# Nanobody Recognition of an ACB Domain: A Case Study in Interface Edits

The target was an ACB domain-containing protein from Chrysomelidae.

Target sequence: MLFMGVYYQSEQEKKFKTACETARKLSKRTPNNEVIELYSLYKQATVGNINVAKPADEFARKKWEAWHSKRGVTVNKAKEQYVAKVKYLSGVYT

Starting nanobody, numbered sequentially from its first residue: QVQLQESGGGLVQAGSSLRLACAATGSSFRIDFMGWYRQAPGKQRGMVAIIESYGNALYADSVKGRFTISRDNAKNTVYLQMNSLKPEDTATYYCHAESFADYTSGGDDYVYWGQGTQVTVSS

Modelled complex:
Amino acid sequence: MLFMGVYYQSEQEKKFKTACETARKLSKRTPNNEVIELYSLYKQATVGNINVAKPADEFARKKWEAWHSKRGVTVNKAKEQYVAKVKYLSGVYT
Amino acid sequence: QVQLQESGGGLVQAGSSLRLACAATGSSFRIDFMGWYRQAPGKQRGMVAIIESYGNALYADSVKGRFTISRDNAKNTVYLQMNSLKPEDTATYYCHAESFADYTSGGDDYVYWGQGTQVTVSS
């Protein structure tokens, strides 16, 4: 049981890291709203719930709102959503 | 890792124009957003203009209609055309770039800044 849990988490982490590498190579055609969505999932997956105050800067606020919208998504679920989103985007925007 | 090199600052009279340029080098990753922030003495650094990969731009209200941001993706270079300059535009202007694909570190590692170029507008 314990070894199965470690194996599962290791495989999930490998898939997440692979998705991060794929995301680096996403087409320039990938819409910027999708890039910001990936950012929000990445922050939720690596930090968890947003832990900074809403900024006044318009561009920083756009990023803040995207991450804020992911509050309550678990780290593991955020990793799964990130992997799925990267797979989708890499298939659609070539 | 991205390196940003600014140019084009200087001292000018009110009503004059300047054109800033910022070249990005050293990245194997896409650069999703490029732009300019500025910081005047006694104020916080604030956004001036940001341009997306496909040319959509966001401007601070204080510069709309006077400043134009543009991007040359082949040169990885962003430009800021500053027309009808006012003394209130006096600040250090910082080039800014973001690559959301560069997620390998915590904090703001996907955010890059230049060293700044001074723009001084005399009345």
């Amino acid at each position: 049981m314990l070894f199965m849990g470690v194996y599962y988490q290791s495989e999930q982490e490998k898939k997440f890291k692979t998705a991060c590498e794929t995301a680096r190579k996403l087409s320039k055609r990938t819409p910027n709203n999708e890039v910001i969505e990936l950012y929000s999932l990445y922050k939720q997956a690596t930090v968890g719930n947003i832990n900074v105050a809403k900024p006044a800067d318009e561009f920083a606020r756009k990023k803040w709102e995207a991450w804020h919208s992911k509050r309550g998504v678990t780290v593991n679920k955020a990793k799964e959503q990130y992997v799925a989103k990267v797979k989708y985007l890499s298939g659609v925007y070539t | 890792q991205v390196q940003l090199q600014e140019s084009g600052g200087g001292l000018v009279q009110a009503g004059s124009s300047l054109r800033l340029a910022c070249a990005a080098t050293g990245s194997s990753f896409r650069i999703d957003f490029m732009g300019w922030y500025r910081q005047a003495p006694g104020k916080q650094r604030g956004m001036v203009a940001i341009i997306e990969s496909y040319g959509n731009a966001l401007y601070a209200d204080s510069v709309k209609g006077r400043f134009t941001i543009s991007r040359d993706n082949a040169k990885n270079t962003v430009y800021l055309q500053m027309n009808s300059l006012k003394p209130e535009d006096t600040a250090t202007y910082y080039c800014h770039a973001e690559s959301f694909a560069d997620y390998t570190s915590g904090g703001d590692d996907y955010v890059y800044w230049g060293q700044g170029t001074q723009v001084t507008v005399s009345s």

Every structure and every binding effect described here was computed by prediction; none was measured.

## 1. p.Glu98Asp/p.Ala101Met

Round 1 edited two CDR3 positions. In the parent sequence, the binder's Glu98 lay against the target's Phe59 and Lys63 and formed a salt bridge with the lysine, while Ala101 rested on the target's Arg24. Our model estimated that p.Glu98Asp/p.Ala101Met did not change binding, so the parent sequence stayed as it was. Asp98 kept the salt bridge, and Met101 reached the target's Ala23, Val35 and Leu38. The longer side chain gained nonpolar contacts, yet no predicted benefit followed.

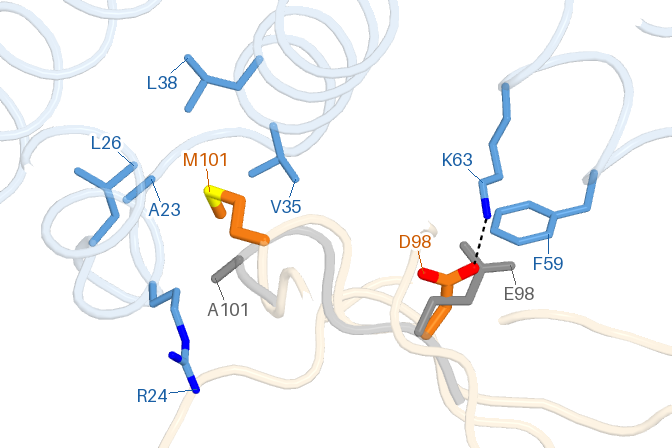
Close-up of p.Glu98Asp/p.Ala101Met, with the old side chains in gray, the new ones in orange and target residues including Ala23, Val35, Leu38 and Lys63 in blue. The close-ups each come from a single predicted structure, whose polar contacts are dashed; the discussion ignores those that don't recur across predictions.

## 2. p.Glu98Asp

Round 2 made the Glu98 edit alone, in the same setting beside the target's Phe59 and Lys63. The p.Glu98Asp variant showed unchanged predicted binding and was not carried forward. Asp98 still touched Phe59 and paired with Lys63, although the binder's Tyr54 lost a hydrogen bond to the backbone of the target's Lys28. The likely reason for the tie is that both acids carry the negative charge that suits a lysine.

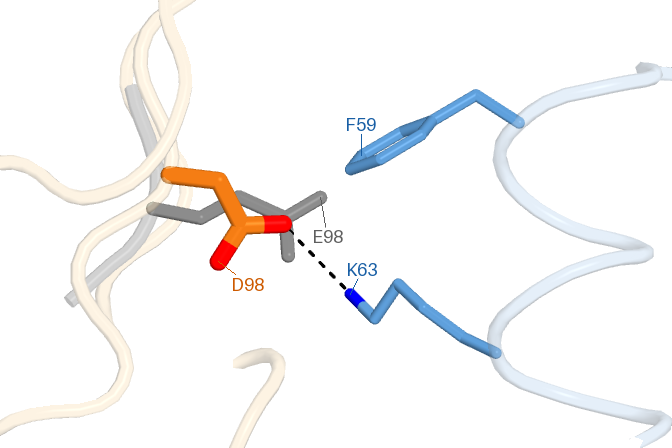
Close-up of p.Glu98Asp beside the target's Phe59 and Lys63.

## 3. p.Leu58Gly/p.Tyr103Phe

Round 3 paired a CDR2 edit with one in CDR3. Leu58 had covered the target's Glu58, and Tyr103 had lain against the target's Tyr42. By prediction, p.Leu58Gly/p.Tyr103Phe probably impaired binding, and the parent sequence was kept. Neither new residue could be placed reliably. Glycine has no side chain with which to cover Glu58, and phenylalanine lacks tyrosine's hydroxyl; either loss might have contributed, and the round could not separate them.

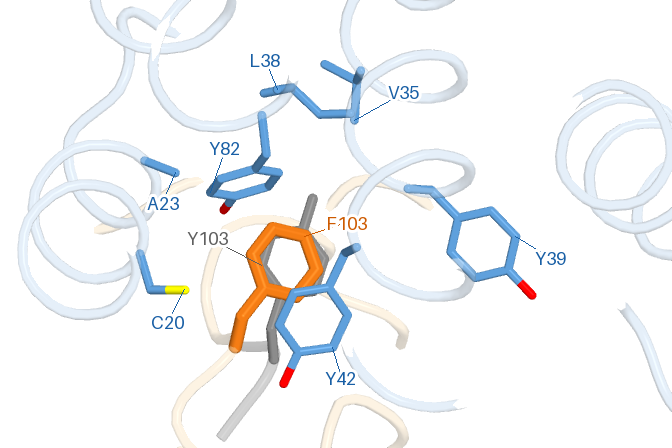
Close-up of p.Tyr103Phe near target residues including Cys20, Tyr39 and Tyr42.

## 4. p.Glu98Asp/p.Ala101Pro

Round 4 returned to Glu98, with its salt bridge to the target's Lys63, and to Ala101, which touched the target's Arg24. The pair p.Glu98Asp/p.Ala101Pro was predicted to be unfavorable for binding and was dropped. The model gave no dependable position for either new residue. Because p.Glu98Asp alone had been neutral, the proline was the likelier source of the loss, perhaps because its ring restricts the backbone of the loop.

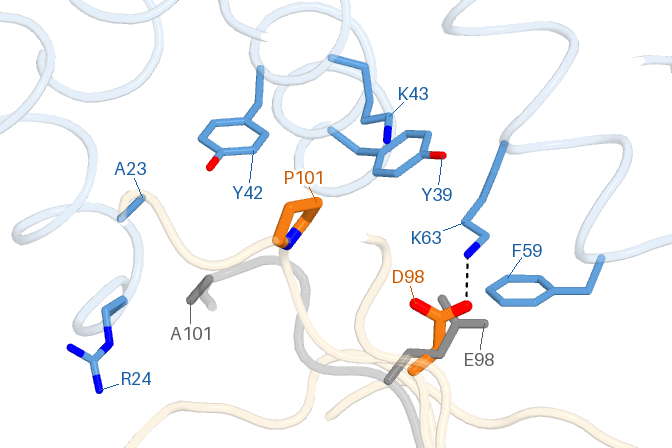
Close-up of p.Glu98Asp/p.Ala101Pro near target residues including Arg24, Phe59 and Lys63.

## 5. p.Ser105Asp

Round 5 edited Ser105, a CDR3 residue with no lasting contact to the target. Swapping in p.Ser105Asp was predicted to leave the nanobody an equally good binder of the target, and the parent sequence did not change. Asp105 made no lasting contact either, which fits the absence of an effect.

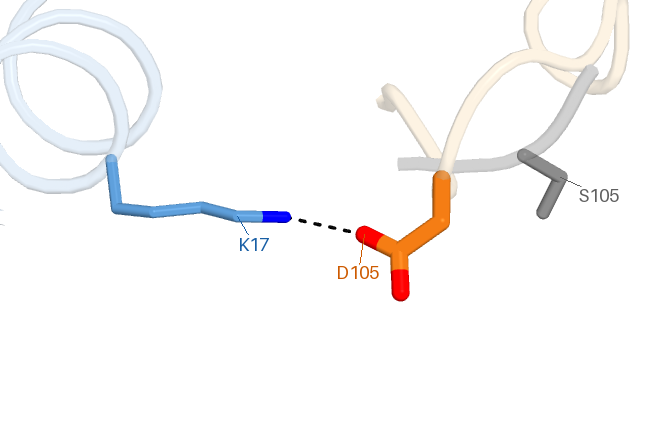
Close-up of p.Ser105Asp, with the target's Lys17 drawn as the nearest residue.

## 6. p.Phe100Tyr/p.Asp102Tyr

Round 6 edited two more CDR3 residues. Phe100 had sat on the target's Val35 and Tyr39, and Asp102 had only grazed the target's Arg24. Our model estimated that p.Phe100Tyr/p.Asp102Tyr did not change binding, and neither edit was kept. Tyr100 held on to Val35 but not Tyr39, while Tyr102 found no stable partner. Tyrosine remains aromatic, which may be why position 100 tolerated it; Asp102 had little contact to lose at this stage.

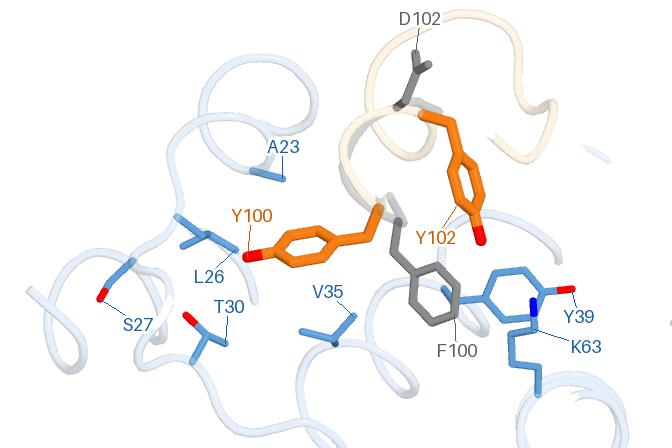
Close-up of p.Phe100Tyr/p.Asp102Tyr near target residues including Val35, Tyr39 and Lys63.

## 7. p.Phe29His/p.Phe33Leu

Round 7 moved to CDR1. Phe29 had lain on the target's Arg24, and Phe33 had filled the space among the target's Asn32, Ile36 and Phe59. The p.Phe29His/p.Phe33Leu variant showed far poorer predicted binding, so both phenylalanines stayed. Neither replacement had a trustworthy placement. Leucine is nonpolar but lacks an aromatic ring to set against Phe59, a plausible part of the loss, though the histidine may have shared in it.

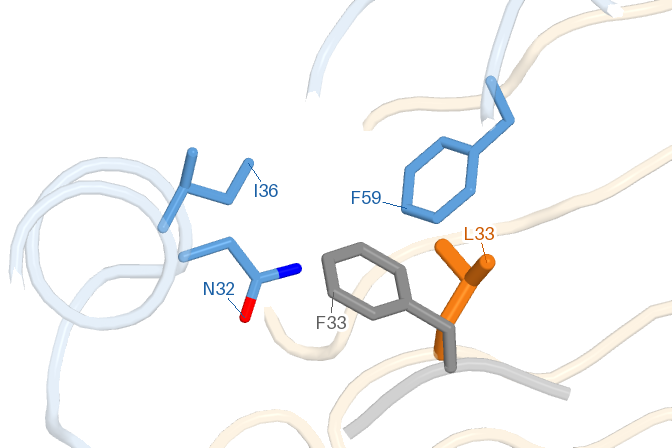
Close-up of p.Phe33Leu beside the target's Asn32, Ile36 and Phe59.

## 8. p.Phe33Tyr/p.Tyr110Phe

Round 8 edited Phe33 again, with its contacts to the target's Asn32, Ile36 and Phe59, together with Tyr110 in CDR3, which packed on and hydrogen-bonded to the target's Tyr39. By prediction, p.Phe33Tyr/p.Tyr110Phe probably improved binding, and both edits entered the parent sequence. Tyr33 still touched Asn32 and Phe59, and Phe110 still lay on Tyr39 without the hydrogen bond. Both positions stayed aromatic, but the listed contacts shrank and do not explain the gain.

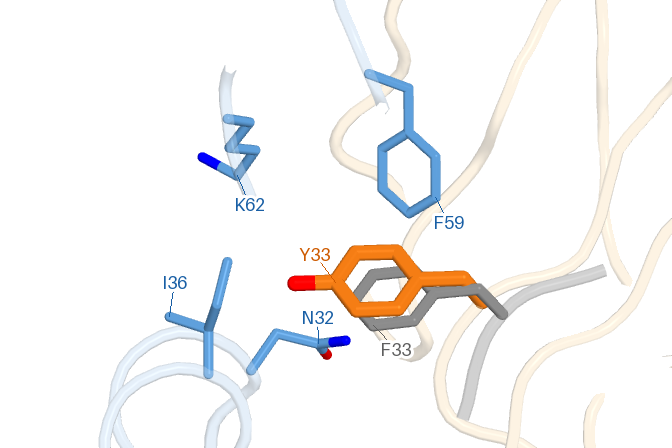
Close-up of p.Phe33Tyr near the target's Asn32, Ile36, Phe59 and Lys62.

## 9. p.Glu98Asp/p.Phe100Leu

Round 9 combined the familiar Glu98 edit with one at Phe100, which now touched the target's Val35, Ile36, Tyr39 and Lys63. The pair p.Glu98Asp/p.Phe100Leu was predicted to be favorable for binding, and both edits joined the parent sequence. Asp98 kept Phe59 and the Lys63 salt bridge, and Leu100 kept all four of its predecessor's neighbors. Nearby, the binder's His96 gained Phe59, Asp102 gained Arg24, and Asp109 gained a hydrogen bond to Tyr39. Leucine is nonpolar and suits this largely nonpolar patch, but the pair's gain cannot be firmly assigned to either edit.

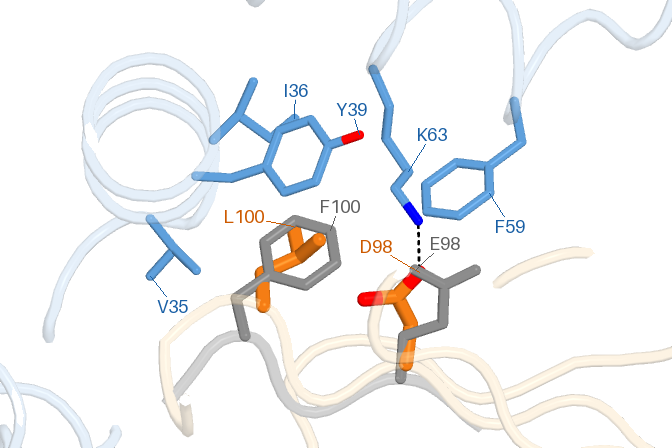
Close-up of p.Glu98Asp/p.Phe100Leu near the target's Val35, Ile36, Tyr39, Phe59 and Lys63.

## 10. p.Arg30Gln/p.Tyr103Arg

Round 10 joined CDR1 to CDR3. Arg30 had hydrogen-bonded to the backbone of the target's Leu26 and Ser27. Tyr103 had packed among the target's Cys20, Glu21, Arg24 and Tyr42, with a hydrogen bond to Glu21. Swapping in p.Arg30Gln/p.Tyr103Arg was predicted to leave the nanobody a far weaker binder of the target, and the parent sequence stood. Gln30 only touched Lys28, and Arg103 kept only Tyr42. One likely cost was placing a positive charge at 103, close to the target's Arg24, but the two edits were not tested apart.

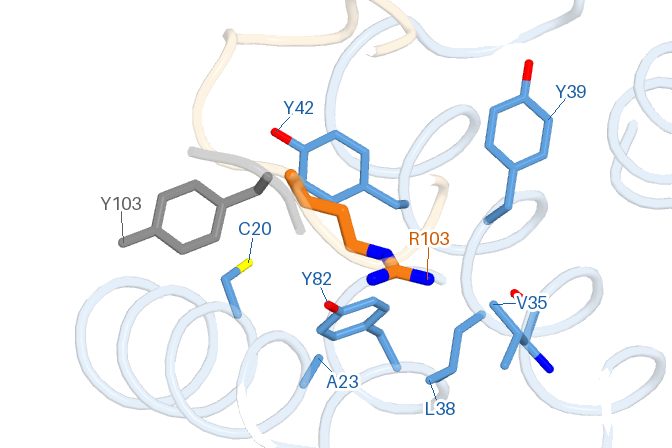
Close-up of p.Tyr103Arg near target residues including Cys20, Tyr39 and Tyr42.

## 11. p.Asp98Gly

Round 11 edited Asp98 alone, removing the side chain that touched the target's Phe59 and paired with Lys63. Our model estimated that p.Asp98Gly greatly diminished binding, and Asp98 was retained. Gly98 could not be placed with confidence. Without a side chain it has no charge to offer Lys63, which probably accounts for much of the loss.

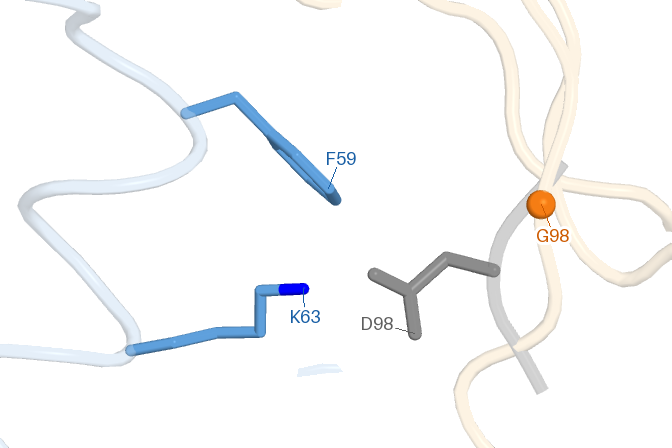
Close-up of p.Asp98Gly beside the target's Phe59 and Lys63.

## 12. p.Ser53Tyr

Round 12 edited Ser53 in CDR2, which had made only marginal contact with the target's Asn32. The p.Ser53Tyr variant showed poorer predicted binding and was set aside. Tyr53 did reach the target's Lys28, and Arg30 and Tyr54 found new hydrogen bonds there. In exchange, Arg30 lost the Ser27 backbone, Asp32 lost Val35 and Tyr33 lost Asn32. The bulk of tyrosine may have disturbed its neighbors in CDR1.

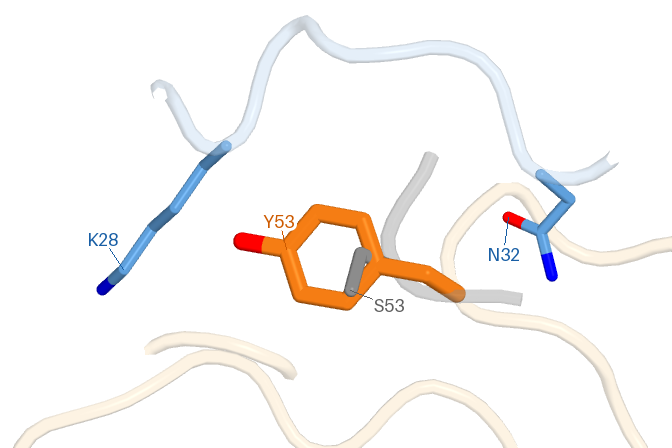
Close-up of p.Ser53Tyr near the target's Lys28 and Asn32.

## 13. p.Tyr33Gly/p.Asp109Val

Round 13 edited two well-connected residues. Tyr33 had touched the target's Asn32, Ile36 and Phe59, with a hydrogen bond to Asn32. Asp109 had formed salt bridges with the target's Lys43 and Lys63 and a hydrogen bond to Tyr39. By prediction, p.Tyr33Gly/p.Asp109Val probably impaired binding severely, and both original residues stayed. Neither new residue settled into a credible position. Glycine offers no ring and valine no charge, so both edits plausibly hurt, in unknown proportion.

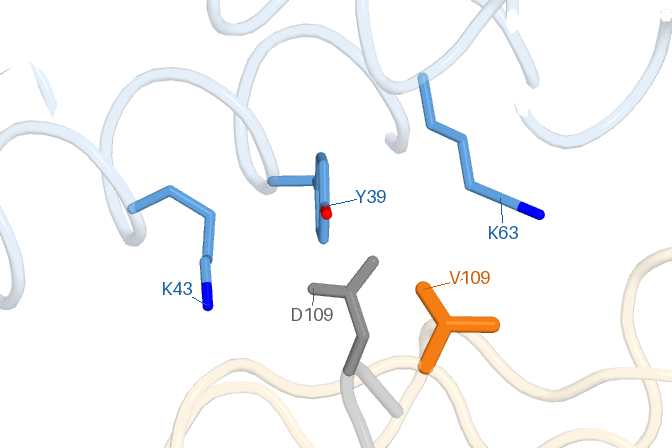
Close-up of p.Asp109Val near the target's Tyr39, Lys43 and Lys63.

## 14. p.Asp32Glu/p.Leu100Ile

Round 14 made two conservative edits. The binder's Asp32 had touched the target's Val35 and hydrogen-bonded through its backbone to the target's Asn32; Leu100 had covered Val35, Ile36, Tyr39 and Lys63. The pair p.Asp32Glu/p.Leu100Ile was predicted to be strongly unfavorable for binding and was rejected. Yet Glu32 and Ile100 kept all those contacts. The only listed losses were nearby, where His96 left Phe59 and Asp102 left Arg24. These contacts do not account for so large a drop.

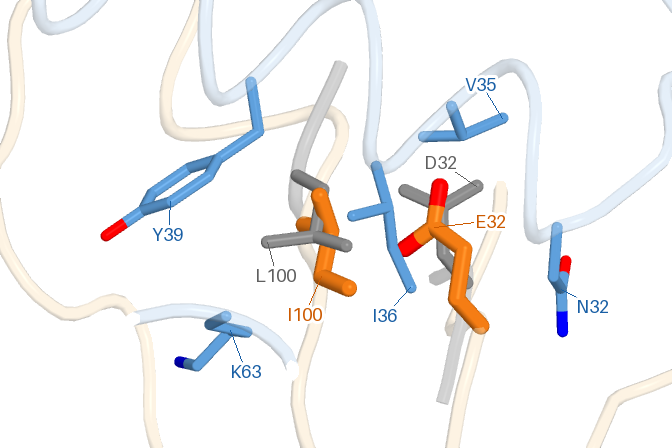
Close-up of p.Asp32Glu/p.Leu100Ile near the target's Asn32, Val35, Ile36, Tyr39 and Lys63.

## 15. p.Ser105Val

Round 15 came back to Ser105, still without a stable contact to the target. Swapping in p.Ser105Val was predicted to leave the nanobody a stronger binder of the target, and Val105 was carried forward. The valine touched nothing on the target either. Arg30, far away in the sequence, gained a hydrogen bond to the backbone of Lys28, but nothing in the contacts clearly links this to the edit.

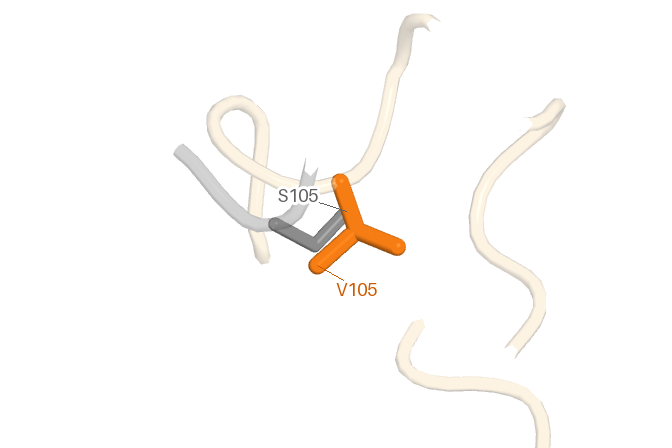
Close-up of p.Ser105Val, with no target residue near enough to be drawn.

## 16. p.Arg30His/p.Asp102Ala

Round 16 edited Arg30, now hydrogen-bonded to the backbone of the target's Ser27, Lys28 and Thr30, and Asp102, now in a salt bridge with the target's Arg24. Our model estimated that p.Arg30His/p.Asp102Ala greatly diminished binding, and the parent sequence was kept. His30 touched only Lys28, and Ala102 hardly met Arg24. Alanine cannot supply the negative charge that had paired with Arg24, one probable cause alongside the lost Arg30 hydrogen bonds.

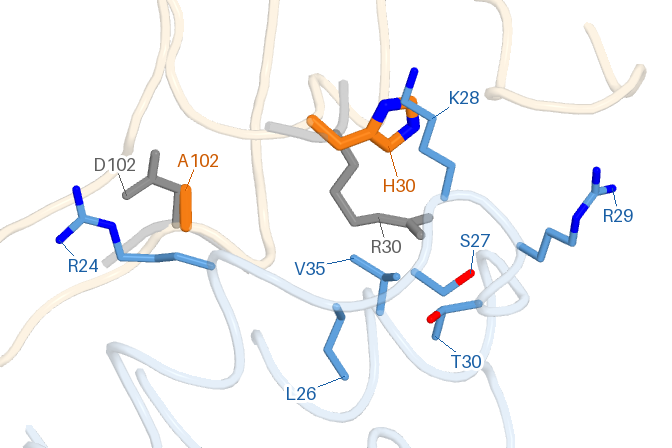
Close-up of p.Arg30His/p.Asp102Ala near target residues including Arg24, Ser27, Lys28 and Thr30.

The best design overall was therefore the parent sequence from round 15, carrying p.Phe33Tyr, p.Glu98Asp, p.Phe100Leu, p.Ser105Val and p.Tyr110Phe. It was predicted to bind far better than the starting nanobody, with moderate confidence in its interface.

Final nanobody: QVQLQESGGGLVQAGSSLRLACAATGSSFRIDYMGWYRQAPGKQRGMVAIIESYGNALYADSVKGRFTISRDNAKNTVYLQMNSLKPEDTATYYCHADSLADYTVGGDDFVYWGQGTQVTVSS

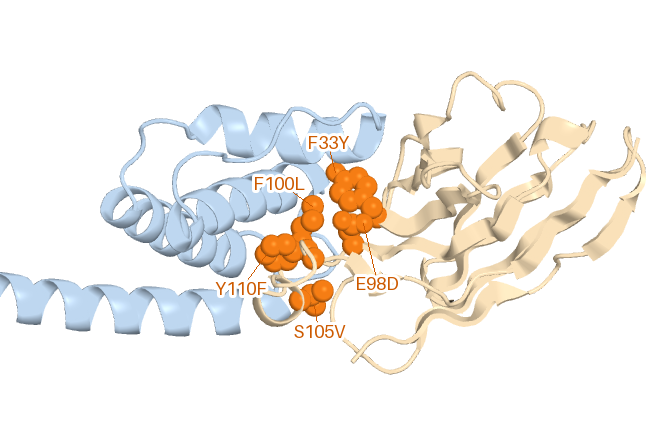
The whole final complex, with the target in pale blue, the nanobody in pale orange and the side chains that differ from the start as orange spheres.

## What this target wants from a binder

The predictions favor acids in CDR3 facing the target's basic residues. Position 98 needs a negative charge for Lys63: aspartate and glutamate were interchangeable when tested alone, and glycine was costly. Aspartates at 109, facing Lys43 and Lys63, and at 102, facing Arg24, look valuable too, though each was lost only alongside another edit.

Position 33 favors an aromatic ring against Phe59, and position 110 accepted either phenylalanine or tyrosine on Tyr39. Position 100 wants a nonpolar or aromatic side chain over Val35, Ile36 and Tyr39; leucine was in the best design, while isoleucine appeared only in a failed pair. Tyr103 and Arg30 are best left alone, since every pair that replaced either was predicted to be worse.

The predictions advise against bulk at position 53 and, less certainly, proline at 101. Valine at 105 helped for reasons the contacts do not show, a reminder that a residue need not touch the target to matter.